A binder for this site has to suit a surface where oily and charged side chains lie close together on helices and loops. Covering the oily ones is generally favorable, but stripping water from a charge is costly unless the binder supplies a partner. The target is an insertion element IS402-like domain-containing protein from Burkholderiaceae, possibly one domain of it, and the binder is a nanobody.

Target sequence: MLQIPLTDADWARVQSLFPVVSSGRGRPRRSDREILNAILWVQQTKEKWHRLPATFPPQQTCYLRYMAWKKTGVLDQVNERLPLCDHELSTC

Starting nanobody: ELQLVESGGGLVQAGGSLTVSCAASGFNIEFFTVGWSRQAPGKERELVAGIRMSDSTKYADTVKGRFTISRDNAKNTLYLQMNSLKPEDTAMYYCARFISLRSPTGTADYWGQGTQVTVSG

Predicted starting complex, target first:
């Protein structure tokens, strides 16, 4: 079972999928790591998006990034790189 | 507890159609790669079809154009529509949660018990 928030080791396994966006400041945005932690929390807990705890980035931000990363296949690659087991007795 | 329960298998004439279903519990299929493998008697298990979170799909060359994978995330259920069935499609069909679709058998962390599809003629 993955630790949420992700450990540094687990983040390192997927970090290359989330390139650093250069340039100066525009409108505020959350780090990709924090947003990924929220997505994985929803995946692991099976909760609805509106139940996302306030310790994560705003749910609308997380949901919109989830939709984008799902469509582009980024989350498929995250799933392949991280062991996404629901309990200890599976293949992890 | 994770469970994958297949249904809808049976006997069908060559050239016919059949839909098999897989009801998932213990996880939400919308967050995973899911799909179907099959095993005919005396043969190795082979990947038939997979669907990813992105909705991109992969099909074995032997079934392309005849089989369609789909899912209903609200029902947490996976489907395989099989058209233009041939006797060589006769096999036990297994639902799976895949880690990877890269190998000919697929790499899965969970398998169902299977549903038998028999194509006569």
């Amino acid at each position: 079972m993955l630790q949420i928030p992700l450990t540094d080791a687990d983040w390192a396994r997927v970090q290359s999928l989330f390139p650093v966006v250069s340039s100066g400041r525009g409108r505020p945005r959350r780090s990709d790591r924090e947003i990924l932690n929220a997505i994985l929390w929803v995946q692991q807990t099976k909760e609805k998006w509106h139940r996302l705890p306030a310790t994560f980035p705003p749910q609308q931000t997380c949901y919109l990034r989830y939709m984008a990363w799902k469509k582009t296949g980024v989350l498929d690659q995250v799933n392949e790189r991280l062991p996404l087991c629901d309990h200890e007795l599976s293949t992890c | 507890e994770l469970q994958l329960v297949e249904s809808g298998g049976g006997l069908v004439q060559a050239g016919g159609s059949l839909t098999v279903s897989c009801a998932a519990s213990g996880f939400n299929i919308e967050f995973f790669t899911v799909g179907w493998s099959r095993q005919a008697p005396g043969k190795e298990r082979e990947l038939v079809a997979g669907i990813r979170m992105s909705d991109s799909t992969k099909y074995a060359d032997t079934v392309k154009g005849r089989f369609t994978i789909s899912r209903d995330n609200a029902k947490n259920t996976l489907y395989l529509q099989m058209n233009s069935l041939k006797p060589e499609d006769t096999a036990m069909y297994y639902c799976a949660r895949f880690i990877s679709l890269r190998s000919p058998t697929g790499t899965a962390d969970y398998w169902g018990q299977g549903t038998q599809v028999t194509v006569s003629g």

All structures and mutation effects here come from computational prediction, not measurement. Numbering runs sequentially along each chain and follows no antibody scheme. Every mutation is in the nanobody's binding loops (CDR1 to CDR3) and is made on the best design so far, called the reference.

## Round 1: Position 53

The first mutation puts phenylalanine in place of Met53, a CDR2 residue that rests against target Leu75 and hydrogen-bonds through its backbone to target Asp76. The variant scores far below the starting design, which remains the reference. No reliable binding arrangement emerges, so it is only a guess that the rigid ring cannot fit where flexible methionine does.

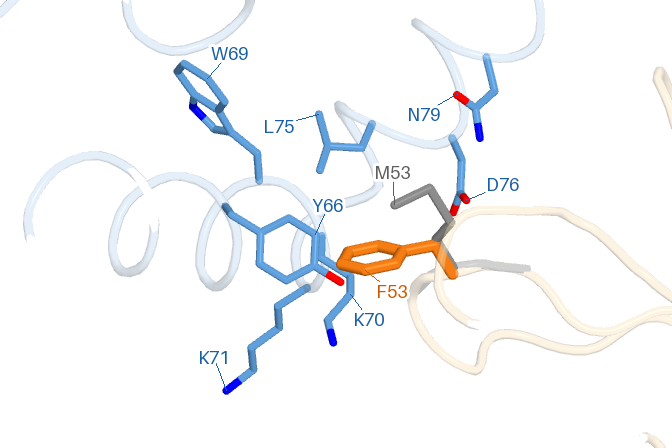
Phenylalanine (orange) in place of Met53 (gray), laid onto the earlier pose, with target residues including Leu75 and Asp76 in blue. These views use one predicted model apiece and draw its polar contacts as dashes; some don't hold up in repeat predictions, and the text doesn't count them.

## Round 2: Positions 30 and 31

CDR1 receives aspartate in place of Glu30 and methionine in place of Phe31. The glutamate hydrogen-bonds to target Tyr66. The phenylalanine lies against target Val42, Gln43 and Tyr66, with backbone hydrogen bonds to Gln43 and Asn79.

Predicted affinity increases, making this the new reference. The nanobody shifts, and Asp30 forms a salt bridge with target Lys70. Met31 covers the same patch as the ring did, keeping the bond to Gln43 but not Asn79. The new charge pair plausibly helps, though neither mutation is tested alone.

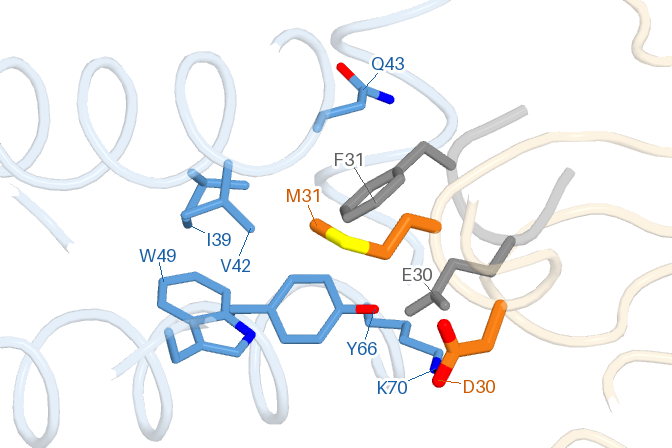
Aspartate in place of Glu30 and methionine in place of Phe31, near target Val42, Gln43, Tyr66 and Lys70.

## Round 3: Position 98

Next comes leucine in place of Phe98, a CDR3 residue with no consistent target contact. The mutation is predicted to be neutral and is not kept. Leucine makes no lasting contact either, which probably explains the indifference.

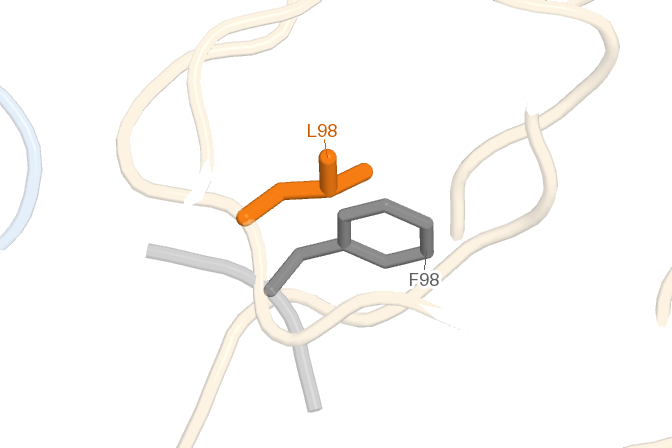
Leucine in place of Phe98, with no target residue close enough to draw.

## Round 4: Position 54

Glutamine goes in place of Ser54 in CDR2, where the serine hydrogen-bonds to target Asp76 through both backbone and side chain. The variant ranks far lower and is dropped. It cannot be placed on the target with confidence. A short hydroxyl side chain can hold the same carboxylate as its own backbone, and glutamine is probably too long for that geometry.

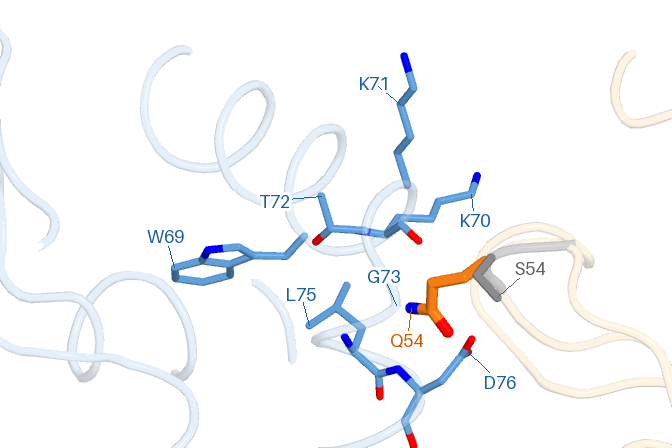
Glutamine in place of Ser54, laid onto the earlier pose near target Gly73, Leu75 and Asp76.

## Round 5: Positions 28, 107 and 109

This round combines threonine in place of Asn28 in CDR1 with lysine in place of Thr107 and leucine in place of Asp109 in CDR3. None of the old residues steadily touches the target.

The combination is predicted to strengthen binding and becomes the reference. Thr28 grazes target Lys46, Leu109 grazes target His87, and Lys107 finds no partner. Elsewhere, binder Asp30 and Met53 settle against target Lys70. The benefit may come from this closer seating, but it cannot be assigned to one mutation.

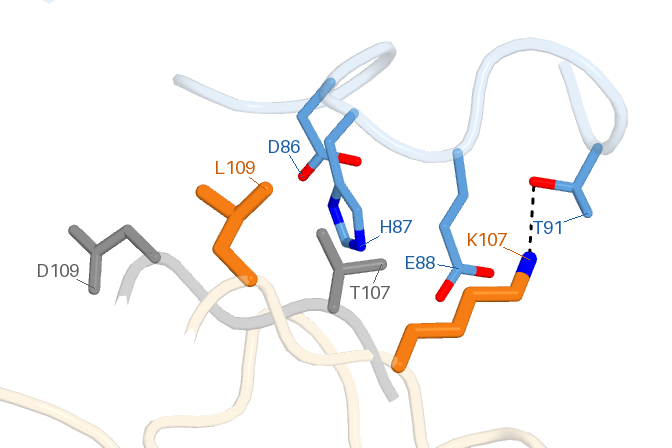
Lysine in place of Thr107 and leucine in place of Asp109, with target Asp86, His87 and Glu88.

## Round 6: Positions 30 and 109

The variant has threonine in place of Asp30 and proline in place of Leu109. The aspartate leans on target Lys70 and pairs with its charge, while the leucine brushes target His87.

Predicted affinity decreases, so the reference stands. Thr30 hardly reaches Lys70, Pro109 has no stable contact, and binder Glu1 comes near the similarly charged target Glu88. Losing the salt bridge is a likely cost, although proline may also distort CDR3.

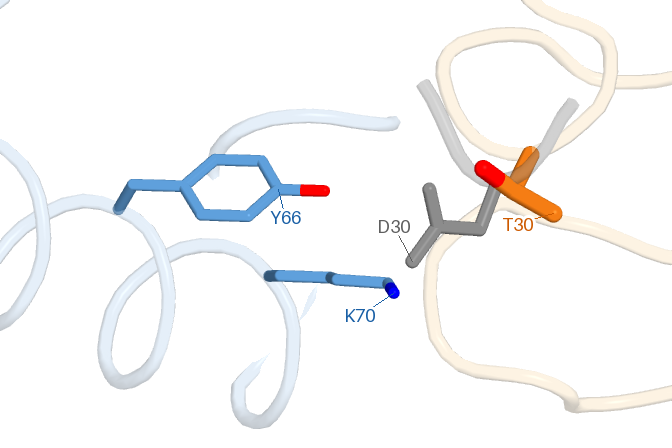
Threonine in place of Asp30, beside target Tyr66 and Lys70.

## Round 7: Position 26

Arginine is tried in place of Gly26, a CDR1 residue that only skims target Lys46. The variant scores about level with the reference and is set aside. Arginine skims the same lysine, suggesting that this edge of the interface has room for bulk and charge but no use for them.

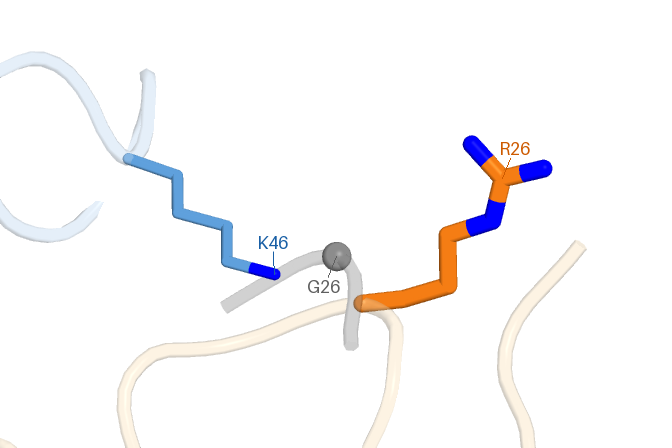
Arginine in place of Gly26, near target Lys46.

## Round 8: Position 108

CDR3 takes serine in place of Ala108, which has no regular partner on the target. Predicted affinity is essentially unchanged, and alanine stays. The added hydroxyl also goes unpartnered by the target, so it presumably has little to contribute.

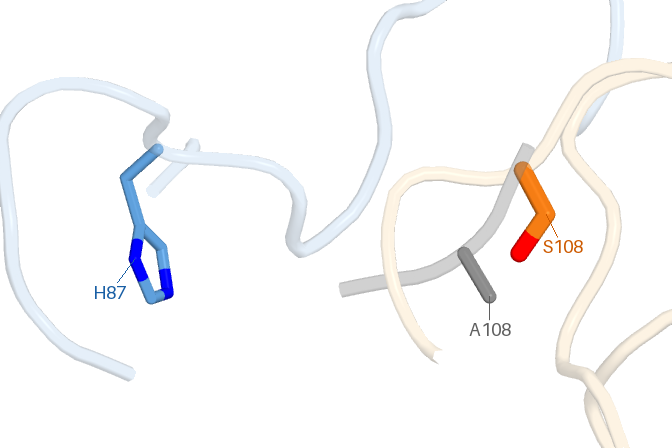
Serine in place of Ala108, shown with target His87.

## Round 9: Positions 53 and 109

Isoleucine in place of Met53 is paired with alanine in place of Leu109. The methionine sits against target Lys70 and Leu75 and bonds through its backbone to Asp76; the leucine lightly touches target His87.

The pair is predicted to be deleterious and is discarded. Ile53 keeps methionine's partners, and Ala109 just reaches target Ser90 and Cys92. However, binder Asp30 no longer presses on Lys70, and Met31 loses a backbone bond to target Asn79 that the reference has regained. Branched isoleucine may nudge CDR1 aside, though the smaller residue at 109 could also matter.

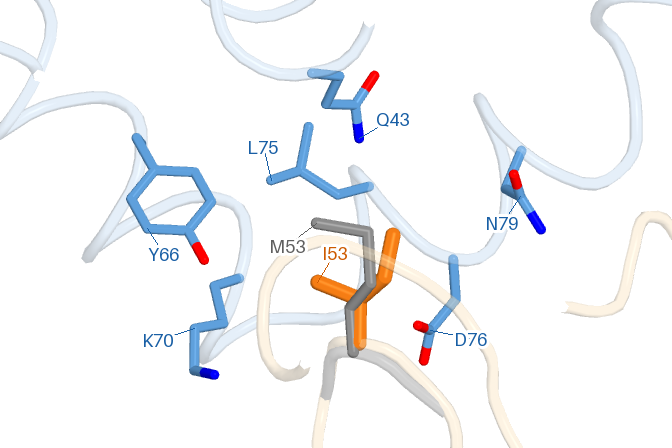
Isoleucine in place of Met53, among target Lys70, Leu75, Asp76 and Asn79.

## Round 10: Positions 34 and 102

The mutations are threonine in place of Val34 in CDR1 and serine in place of Arg102 in CDR3. Neither old residue holds a target contact in the reference, although the arginine pairs with target Glu80 in the starting design.

This variant ranks higher and takes over as the reference. Neither new residue engages the target, but binder Met53 now also rests on target Asp76, and Ile99 on target Pro83. An indirect effect on loop shape is possible; the contacts do not reveal which mutation is responsible.

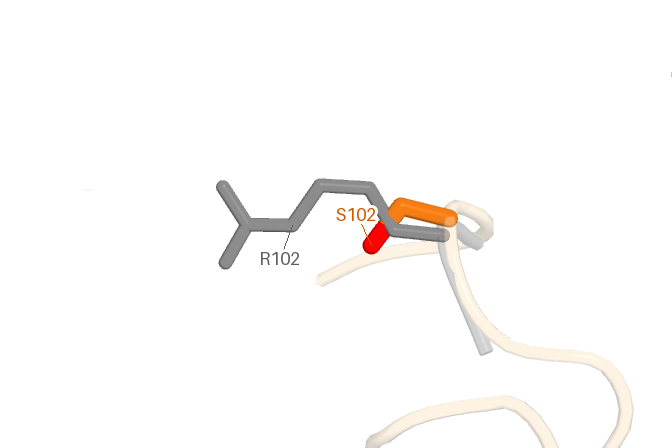
Serine in place of Arg102, with the old binder laid onto the new pose and no target residue near enough to show.

## Round 11: Positions 31, 53 and 99

Here phenylalanine goes in place of Met31, isoleucine in place of Met53 and leucine in place of Ile99. Met31 covers target Val42, Gln43 and Tyr66, with backbone bonds to Gln43 and Asn79. Met53 spans target Lys70, Leu75 and Asp76, and Ile99 meets target Pro83.

Predicted affinity decreases sharply, and none is kept. Phe31 covers the same patch without the backbone bonds, Ile53 trades Lys70 for Asn79, and Leu99 moves to target Leu84. All remain hydrophobic, so shape is the likelier problem. As in round 9, isoleucine at 53 accompanies lost backbone bonding at 31.

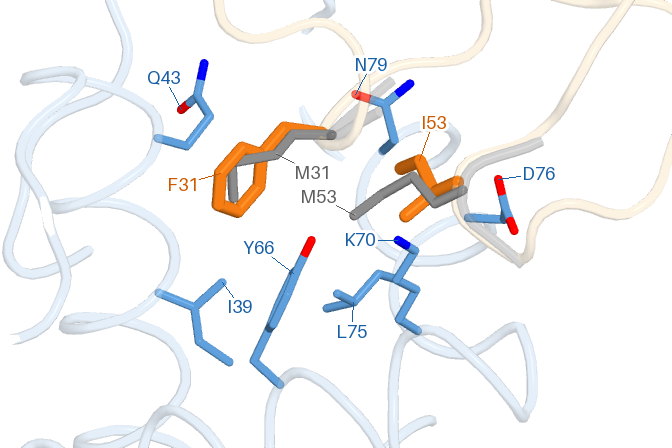
Phenylalanine in place of Met31 and isoleucine in place of Met53, with target Gln43, Tyr66, Leu75 and Asn79.

## Round 12: Position 56

CDR2 receives glutamate in place of Ser56, which makes no persistent target contact. The mutation is predicted to be beneficial and is carried forward. Glu56 has no steady contact either, but nearby binder Arg52 gains a salt bridge with target Glu80. The glutamate may help orient that arginine or its loop.

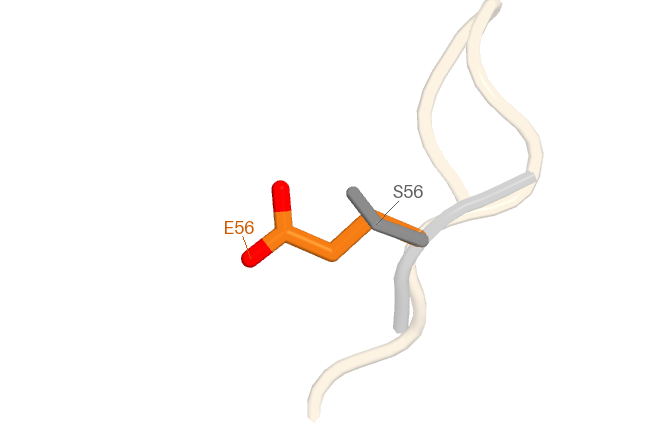
Glutamate in place of Ser56, with no target residue within drawing distance.

## Round 13: Positions 30 and 52

This round tests glutamate in place of Asp30 and leucine in place of Arg52. The aspartate lies against target Lys70 in a salt bridge; the arginine lies along target Asp76 and pairs with Glu80.

The variant scores far below the reference, which is retained. Glu30 keeps the salt bridge without the close packing, while Leu52 touches Asp76 but cannot pair with Glu80. Other contacts present in the reference also vanish: binder Phe32 with target Leu84, and binder Arg97 and Tyr110 with target Asp86. Removing a positive charge beside acidic residues is a plausible cause, though not an isolated one.

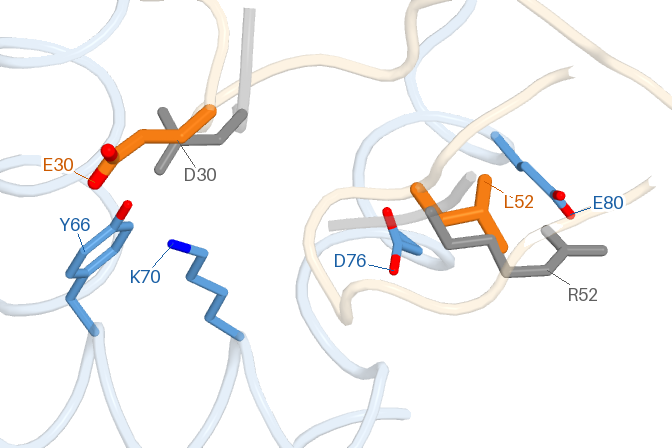
Glutamate in place of Asp30 and leucine in place of Arg52, near target Lys70, Asp76 and Glu80.

## Round 14: Position 30

The sole mutation is arginine in place of Asp30, the salt-bridge partner of target Lys70. It is predicted to weaken binding greatly and is rejected. The prediction yields no trustworthy complex, but the likely reason is that a long positive side chain turns attraction to the lysine into repulsion.

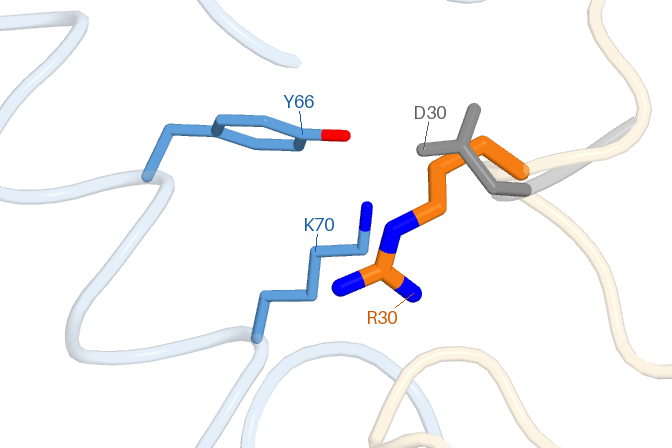
Arginine in place of Asp30, laid onto the earlier pose beside target Tyr66 and Lys70.

## Round 15: Positions 26, 97 and 109

The variant carries aspartate in place of Gly26, histidine in place of Arg97 and phenylalanine in place of Leu109. The glycine brushes target Lys46 and Asp86. The arginine pairs with Asp86 and hydrogen-bonds to the backbone of target Leu84, and the leucine now rests on target Leu89.

It ranks far lower, leaving the reference in place. The nanobody shifts: Asp26 grazes Lys46, His97 disengages and Phe109 moves onto Leu84. Binder Phe27 gains contact with Lys46, but Met31, Phe32 and Tyr110 lose their links to target Asn79, Leu84 and Asp86, respectively. Shorter, mostly uncharged histidine probably cannot stand in for arginine, though the other mutations may share the blame.

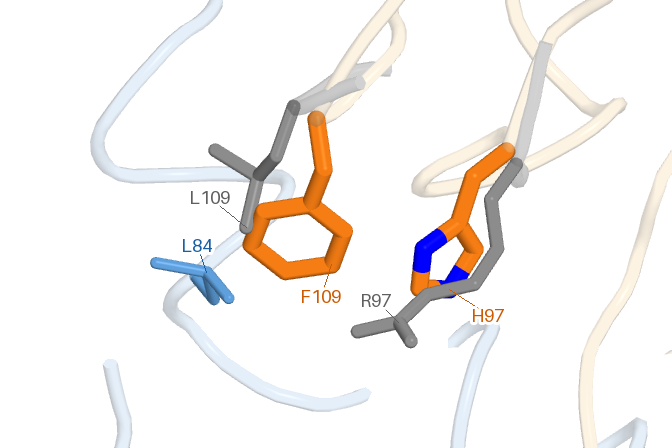
Histidine in place of Arg97 and phenylalanine in place of Leu109 near target Leu84, with the old binder laid onto the new pose.

## Round 16: Positions 30, 31 and 109

Starting residues return, with glutamate in place of Asp30, phenylalanine in place of Met31 and aspartate in place of Leu109. The outgoing residues contact target Lys70, the patch around Gln43, and Leu89, respectively.

Predicted affinity decreases steeply, and the reference holds. Glu30 bonds to target Tyr66 and Lys70, and Phe31 keeps methionine's contacts. Asp109, however, only grazes target Cys85, and binder Arg97 and Tyr110 release target Asp86. A carboxylate may be unwelcome by this oily, acidic loop, although its effect cannot be separated from the CDR1 mutations.

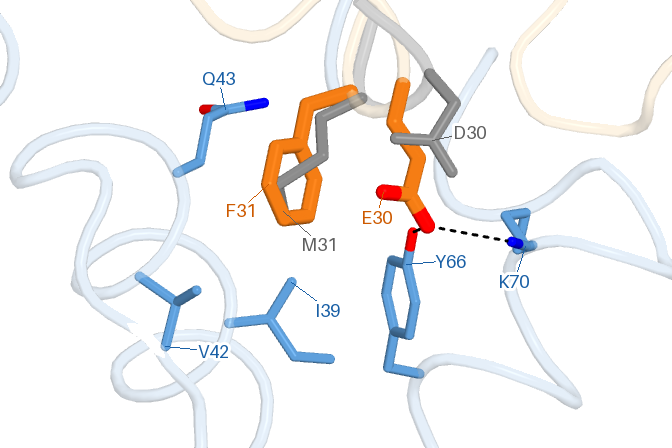
Glutamate in place of Asp30 and phenylalanine in place of Met31, with target Val42, Gln43, Tyr66 and Lys70.

## What the predictions favor

The best design is the reference from round 12, which ranks far above the start. Its new residues are Thr28, Asp30, Met31, Thr34, Glu56, Ser102, Lys107 and Leu109.

Final nanobody: ELQLVESGGGLVQAGGSLTVSCAASGFTIDMFTTGWSRQAPGKERELVAGIRMSDETKYADTVKGRFTISRDNAKNTLYLQMNSLKPEDTAMYYCARFISLSSPTGKALYWGQGTQVTVSG

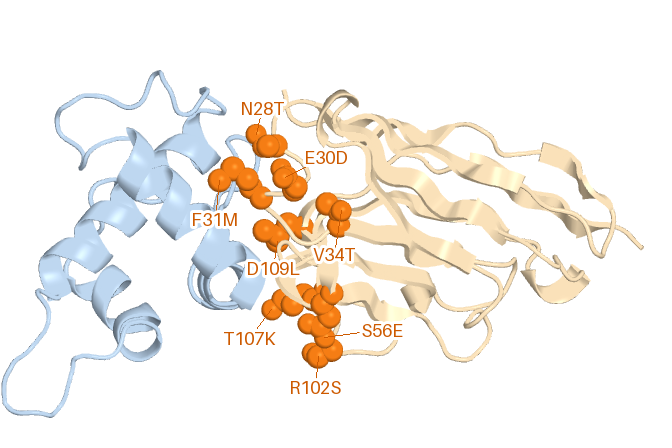
The final complex, with the target pale blue, the binder pale orange and side chains that differ from the start as orange spheres.

Against the target's helices, the predictions favor a short acid at binder position 30 for target Lys70, and methionine at 31 over target Val42, Gln43 and Tyr66. In CDR2 they favor arginine at 52 for target Glu80, flexible methionine at 53 over Leu75, and small, hydrogen-bonding serine at 54 for Asp76. Glutamate at 56 appears to help indirectly.

Along the target's loop, the favored design holds Asp86 with binder Arg97 and Tyr110, while hydrophobic Ile99, Phe32 and Leu109 cover target Pro83, Leu84 and Leu89. These preferences are less certain, since they rest on modelled contacts and combined mutations.

The clearest things to avoid, each predicted to be very costly alone, are arginine at 30, phenylalanine at 53 and glutamine at 54. More tentatively, the predictions disfavor isoleucine at 53, an acid at 109, and giving up the arginine at 52 or 97.